Substitutions in a minibinder against Mini-ribonuclease 3

The binder covers a mostly helical surface of Mini-ribonuclease 3, from the Terrabacteria group, where acidic side chains lie beside serines and a patch of nonpolar residues. A 74-residue minibinder meets this surface with its first two helices. All structures here are computer models, and every effect on binding is predicted from them rather than measured.

Target sequence: MNNYQMLNGSNLAYVGDAYFELRVRIHLLEKGITKNAQLRKISIKYVSAWAHQHIFENLKQYLTTDEMQYFLRGRNNAPHGYRKNVDHTTYIVSTGFEAVIGYLYLKGEKERLDELIEMIFSIVESGE

Starting binder sequence: SNAEEVRRALSTRKFYLHLARQEWKNAGKSPRGAAKYREVVARGRRLAQRASRRNPGLAGSLEEFDRSVAEIEQ

The two are predicted to dock like this:
């Protein structure tokens, strides 16, 4: 898509949410996790808004200038509305994180996007 | 640009070495800690190897990564 620069942060996060979810689902299956209850439970560590905030806190210094600009576009343009059980700050940071993923996907930066996703999985799996 | 590609690769190497230093603290405490450390090192090493093959400005990247890992383990 050549018009990704015209999309607002919410539009980019809309794409990034779906793509990141897809990559997480594939990743968990590749690790041999095939029971639906386990997939659901384990995926929360990757795809929840709190997971996105934790990931971003550990990833932000390794993002490029352009990636940070698109993070801010998502964070600053997060949709109005209350998300049940998620505080406002966590929600807008999660939207910014998803916007970076959507940006890289729509720009066609496949190699950088793959690299960044592997770094993200390392953060989730090494931490706490 | 080529300069930006080099910066990105060096930033990614820094990320994995930082994470490896964190995981090393627990690597001798349990088989799980050792496995986590080795997985982080393996991921960083694969990216350093790919970078060295794709960009002449990064030809030494794999050797530098391995040297840094050796320093962590001392």
């Amino acid at each position: 898509m050549n018009n990704y620069q015209m999309l607002n942060g919410s539009n980019l996060a809309y794409v990034g949410d779906a793509y990141f979810e897809l990559r997480v689902r594939i990743h968990l299956l590749e690790k041999g996790i095939t029971k639906n209850a386990q997939l659901r439970k384990i995926s929360i560590k990757y795809v929840s808004a709190w997971a996105h905030q934790h990931i971003f806190e550990n990833l932000k210094q390794y993002l490029t200038t352009d990636e940070m600009q698109y993070f801010l576009r998502g964070r600053n343009n997060a949709p109005h509305g209350y998300r049940k059980n998620v505080d406002h700050t966590t929600y807008i940071v999660s939207t910014g994180f998803e916007a970076v993923i959507g940006y890289l996907y729509l720009k066609g930066e496949k190699e950088r996007l793959d690299e960044l996703i592997e770094m993200i999985f390392s953060i989730v799996e090494s931490g706490e | 640009s080529n300069a930006e590609e080099v910066r990105r690769a060096l930033s990614t190497r820094k990320f994995y070495l930082h994470l490896a230093r964190q995981e090393w603290k627990n690597a001798g405490k349990s088989p799980r800690g050792a496995a986590k450390y080795r997985e982080v090192v393996a991921r960083g090493r694969r990216l350093a190897q790919r970078a060295s093959r794709r960009n002449p400005g990064l030809a030494g990247s794999l050797e530098e990564f391995d040297r840094s890992v050796a320093e962590i383990e001392q």

Each step makes one substitution in the parent sequence, meaning the best design so far, and is judged against it.

1. E23->P replaces a glutamate in the binder's first helix that rests against target S126 and hydrogen-bonds to it. If you make this substitution, predicted binding stays about the same, and the parent sequence is kept. Proline makes no stable target contact, while binder L19 gains target I123 and binder F15 loses target S122. The glutamate's hydrogen bond is probably worth little.

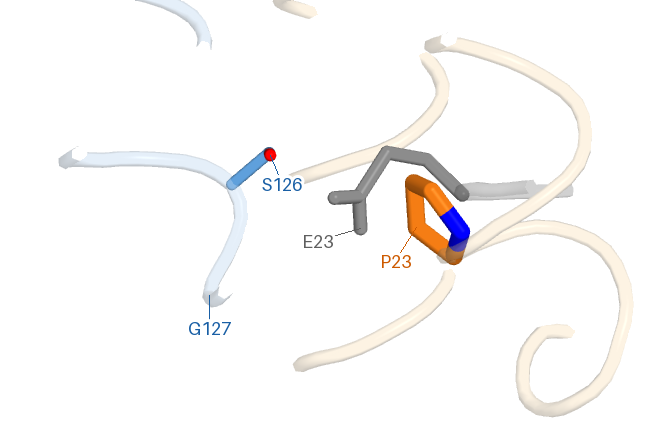
E23->P near target S126 and G127, with the old side chain in gray, the new one in orange and target residues in blue. In every panel, a dashed line is a polar contact in that particular model; the description keeps to bonds found in a majority of the models.

2. Y16->F removes the hydroxyl from a first-helix tyrosine that lies against target M119 and hydrogen-bonds to its backbone. The predicted consequence is strengthened binding, and F16 enters the parent sequence. The ring now touches target E118 as well as M119. Binder R43 gains a salt bridge to E118, binder L47 also meets E118, and binder R54 settles against target E111, although binder T12 loses its hold on target E115. Shedding the hydroxyl may let the ring and its neighbours seat more closely.

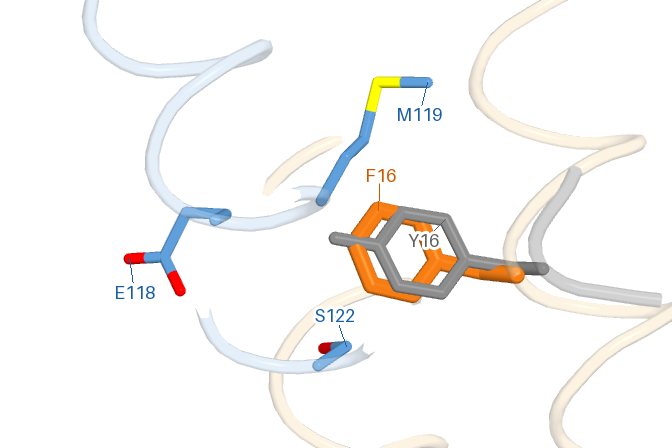
Y16->F with target E118, M119 and S122.

3. Q22->R puts a positive charge on the first helix, where glutamine has no lasting contact with the target. The variant is predicted to be affinity-preserving and is not carried forward. Arginine only grazes target N58, which suggests that the position is too peripheral for the extra length or charge to matter.

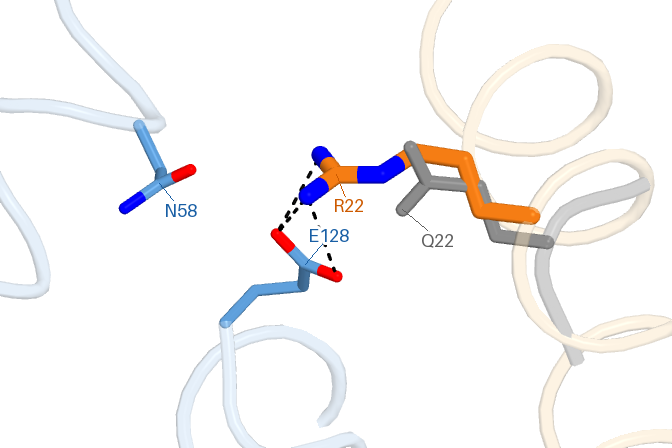
Q22->R with target N58 and E128.

4. L19->K swaps in lysine for a first-helix leucine that sits against target S122 and S126. With this substitution, predicted binding goes down sharply, so leucine stays. The modelling gives no reliable placement from which to read new contacts. One plausible cost is taking a charged group out of water and pressing it against uncharged serines.

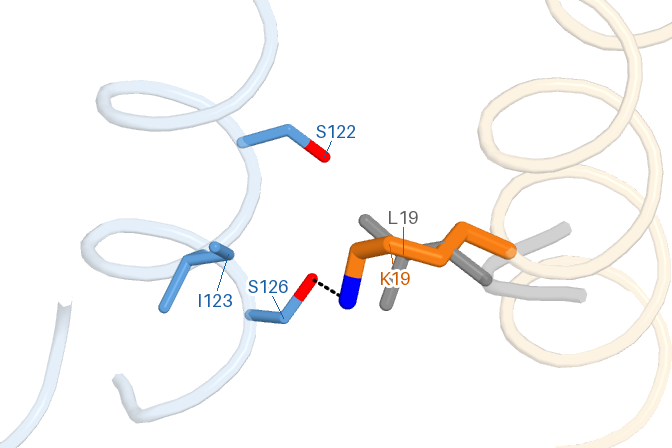
L19->K with target S122, I123 and S126.

5. F15->W enlarges a first-helix ring that nestles among target Y62, M119, S122 and I123. The computed consequence is greatly weakened binding, and the parent sequence stands. Tryptophan keeps Y62, M119 and I123 but not S122. Since that contact also disappears in step 1 without evident cost, the likelier problem is a ring too bulky to fit well.

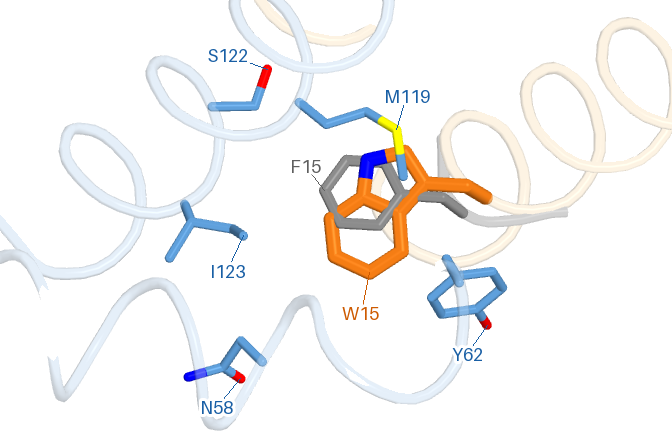
F15->W with target N58, Y62, M119, S122 and I123.

6. F15->A cuts the same side chain, with its contacts to target Y62, M119, S122 and I123, back to a methyl group. This variant is predicted to be strongly affinity-lowering and is set aside. Alanine reaches only Y62 and M119, and binder L19 loses target S122. The small residue probably leaves empty the nonpolar space that the ring fills.

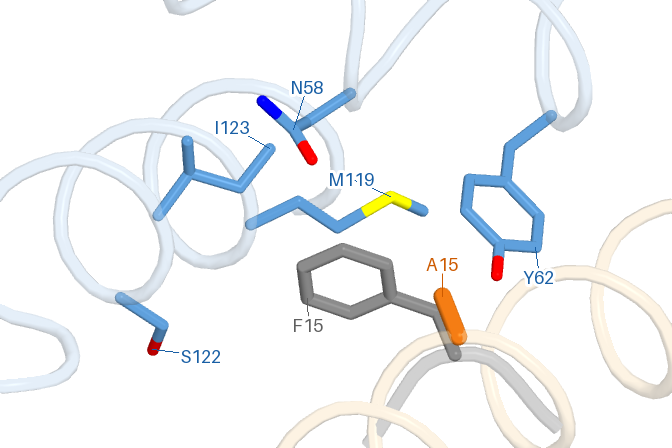
F15->A with target N58, Y62, M119, S122 and I123.

7. R43->Y changes an arginine in the binder's second helix that lies along target E118 and F121, forms salt bridges with E118 and E125, and hydrogen-bonds to S122. If you make this change, modelled binding falls steeply, so arginine is retained. Tyrosine merely rests on E118. Binder R46 loses its salt bridge to E118, and binder L47 and R54 lose their packing against target E118 and E111, respectively. A rigid, neutral ring apparently cannot replace a flexible cation that spans the acidic side chains.

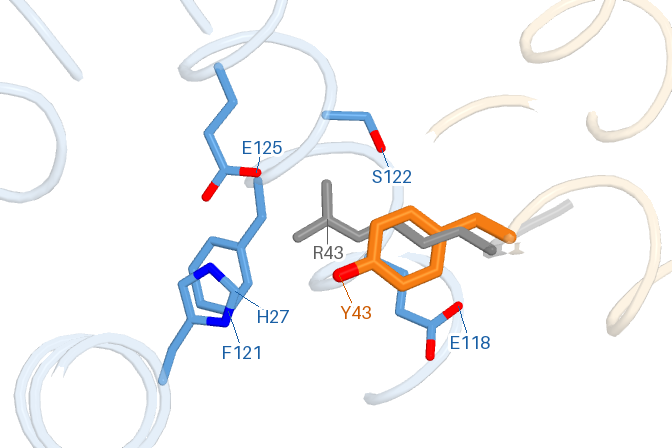
R43->Y with target H27, E118, F121, S122 and E125.

8. R54->W replaces a second-helix arginine that leans on target E111 and forms a salt bridge with it. The expected consequence is weakened binding, and the parent sequence is unchanged. Tryptophan finds no steady partner on the target. The loss likely reflects the missing charge pair, since a large aromatic ring offers little to a glutamate.

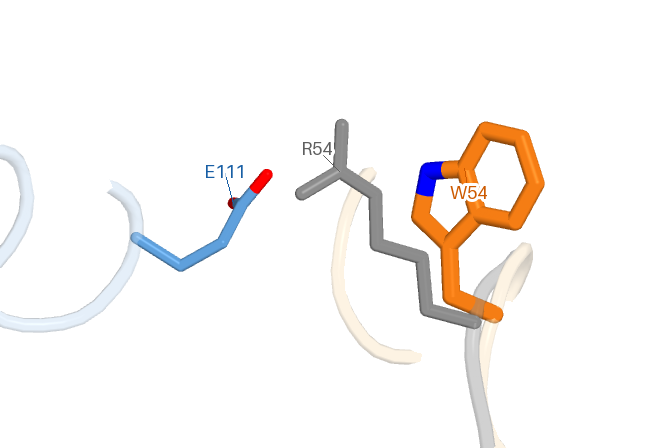
R54->W with target E111.

9. F15->M puts a flexible nonpolar chain in place of the binder ring that touches target Y62, M119, S122 and I123. The variant is computed to lower affinity greatly and is dropped. Methionine still meets Y62, M119 and I123, while binder T12 regains target E115 and binder F16 picks up S122. These contacts do not explain so large a loss, though a flat, rigid ring may simply fill the site better.

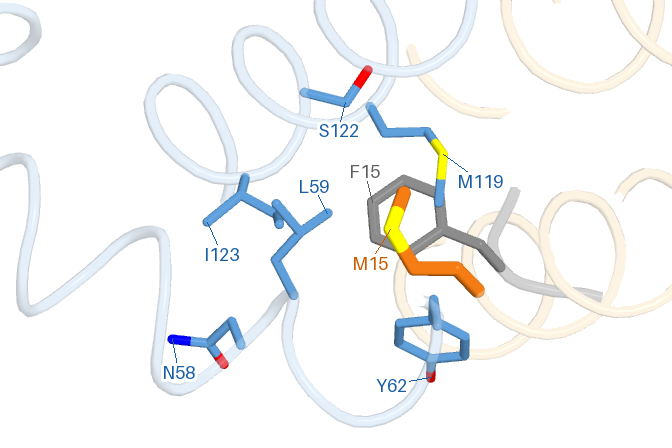
F15->M with target N58, L59, Y62, M119, S122 and I123.

10. E23->L places leucine where the binder's glutamate, in the current parent sequence, touches target S126 without a hydrogen bond. If you make this substitution, predicted binding goes up, and L23 joins F16 in the parent sequence. Leucine keeps the S126 contact. Elsewhere, binder K14 meets target Y62, binder R32 meets target E128, and binder K36 hydrogen-bonds to the backbone of S126. Removing a negative charge near an acidic surface may help, but proline does that too without benefit, so leucine's packing and suitability for a helix probably matter.

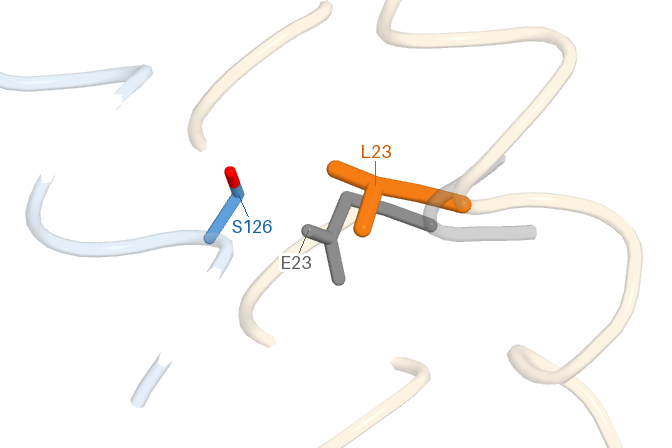
E23->L with target S126.

11. F15->R introduces a charge where the binder's phenylalanine now contacts target Y62, M119 and I123. The predicted consequence is severely weakened binding, so F15 remains. No dependable bound arrangement emerges for this variant. Burying arginine in a largely nonpolar patch would be expected to cost a great deal.

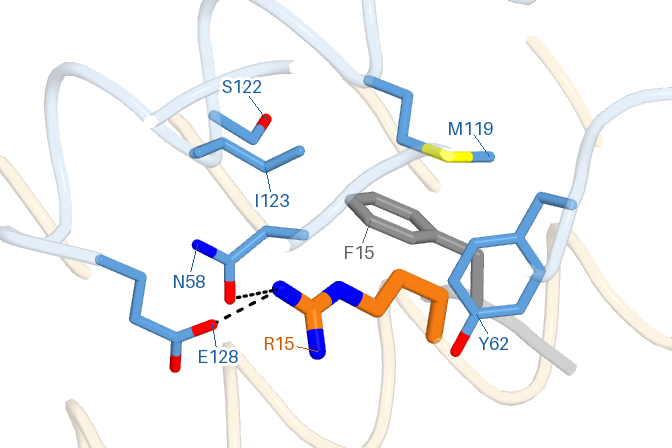
F15->R with target N58, Y62, M119, S122, I123 and E128.

12. E39->Q neutralizes a second-helix glutamate that has no persistent target contact in the parent sequence. The variant is modelled as affinity-preserving and is not adopted. Glutamine hydrogen-bonds to target E125, while binder T12 loses its packing against target M119 and binder R32 its packing against target E128. The changes may cancel, or an exposed hydrogen bond may add little in competition with water.

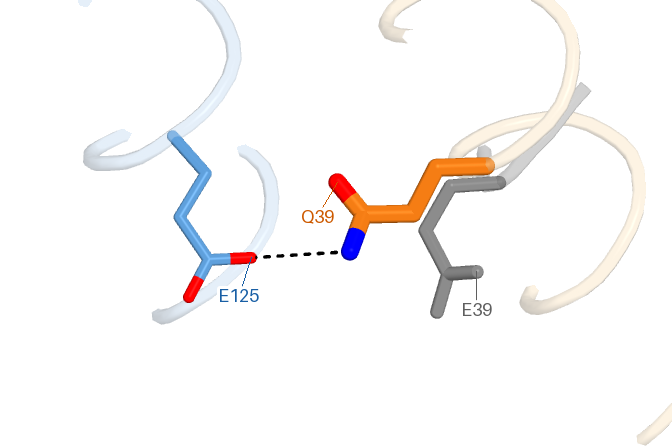
E39->Q with target E125.

13. G57->A adds a methyl group to a binder loop glycine that does not engage the target. When you make this change, computed binding stays put, and so does the parent sequence. Alanine does not engage the target either, and the loop seems to tolerate it.

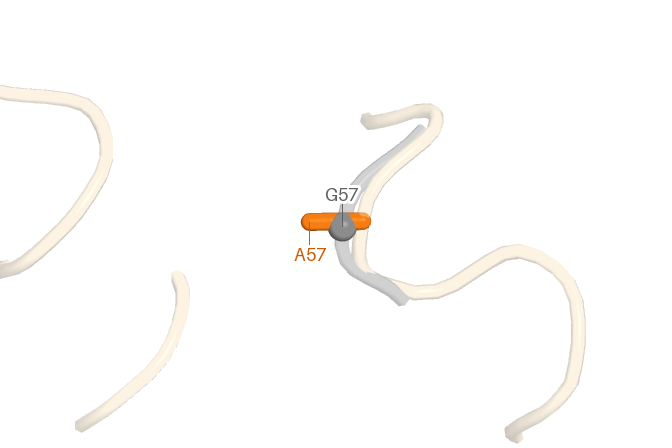
G57->A, with no target residue close enough to be drawn.

14. F16->I exchanges the binder ring lying against target E118 and M119 for a branched aliphatic side chain. The modelled consequence is much weaker binding, and F16 is kept. Isoleucine only brushes target S122, and new contacts from binder T12 to target E115 and from binder R43 to S122 do not compensate. Tyrosine and phenylalanine both reach M119, so isoleucine probably lacks the necessary length and shape.

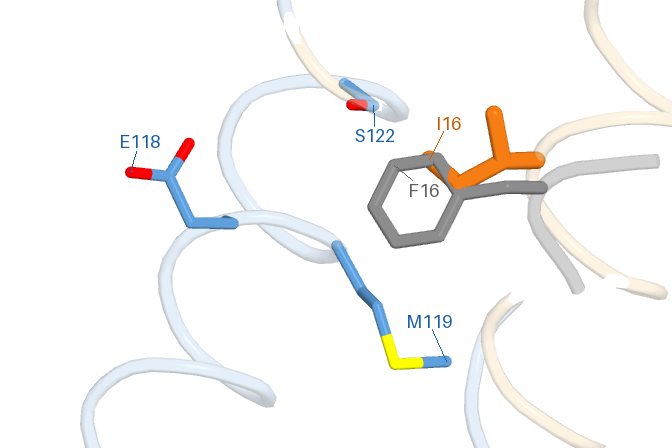
F16->I with target E118, M119 and S122.

15. R43->H shortens the binder side chain that pairs with target E118 and E125, lies against E118 and F121, and hydrogen-bonds to S122. This variant is predicted to be affinity-lowering and is left behind. Histidine makes only glancing contact with S122, and binder T12, F16 and L47 lose target M119, E118 and E115, respectively. As with tyrosine, the likely cause is the loss of arginine's reach and dependable positive charge.

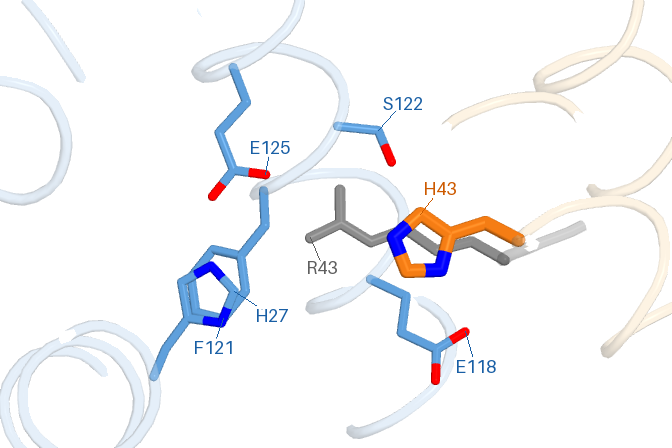
R43->H with target H27, E118, F121, S122 and E125.

16. H18->F puts a nonpolar ring in place of a first-helix histidine that just skims target Y62. If you make this substitution, expected binding is about unchanged, and the parent sequence stands. Phenylalanine touches Y62 just as lightly, while binder T12 gains a hydrogen bond to target E115 and binder R32 loses its packing against target E128. The position appears too marginal for added hydrophobicity to pay.

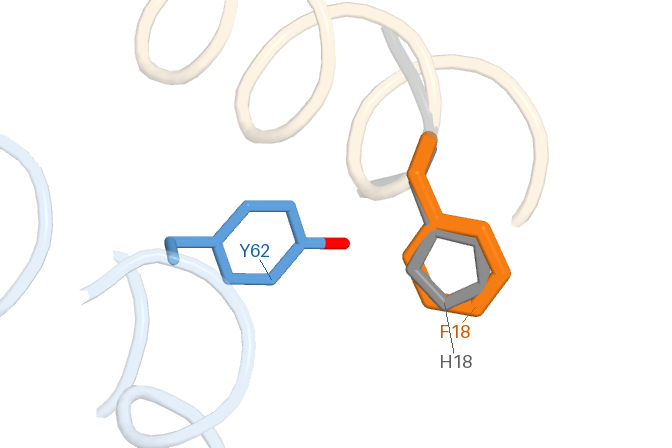
H18->F with target Y62.

The best design overall carries Y16->F and E23->L. It is predicted to bind far better than the starting sequence, and its interface is modelled with confidence.

Final binder sequence: SNAEEVRRALSTRKFFLHLARQLWKNAGKSPRGAAKYREVVARGRRLAQRASRRNPGLAGSLEEFDRSVAEIEQ

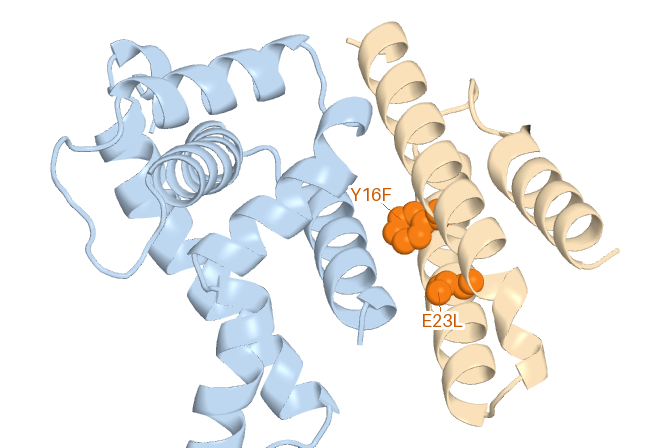
The whole final complex, with the target in pale blue, the binder in pale orange and the side chains changed by Y16->F and E23->L as orange spheres.

On the binder's first helix, the predictions favor a closely fitted nonpolar face. Position 15 needs phenylalanine against target Y62, M119 and I123, since the larger, smaller, more flexible and charged replacements all fare far worse. At position 16, against target E118 and M119, phenylalanine is preferred to tyrosine and strongly preferred to isoleucine. Leucine suits position 19, over target S122 and S126, and position 23, over S126.

On the second helix, the predictions favor long, positively charged side chains facing the target's acids: binder R43 for target E118 and E125, and binder R54 beside target E111. In the final model R54 only rests against E111, and binder R50, which is untested, supplies salt bridges to target E111 and D114. The predictions argue against positive charges at binder positions 15 and 19, and against rings in place of R43 or R54. The substitutions tried at binder positions 18, 22, 39 and 57 make little predicted difference.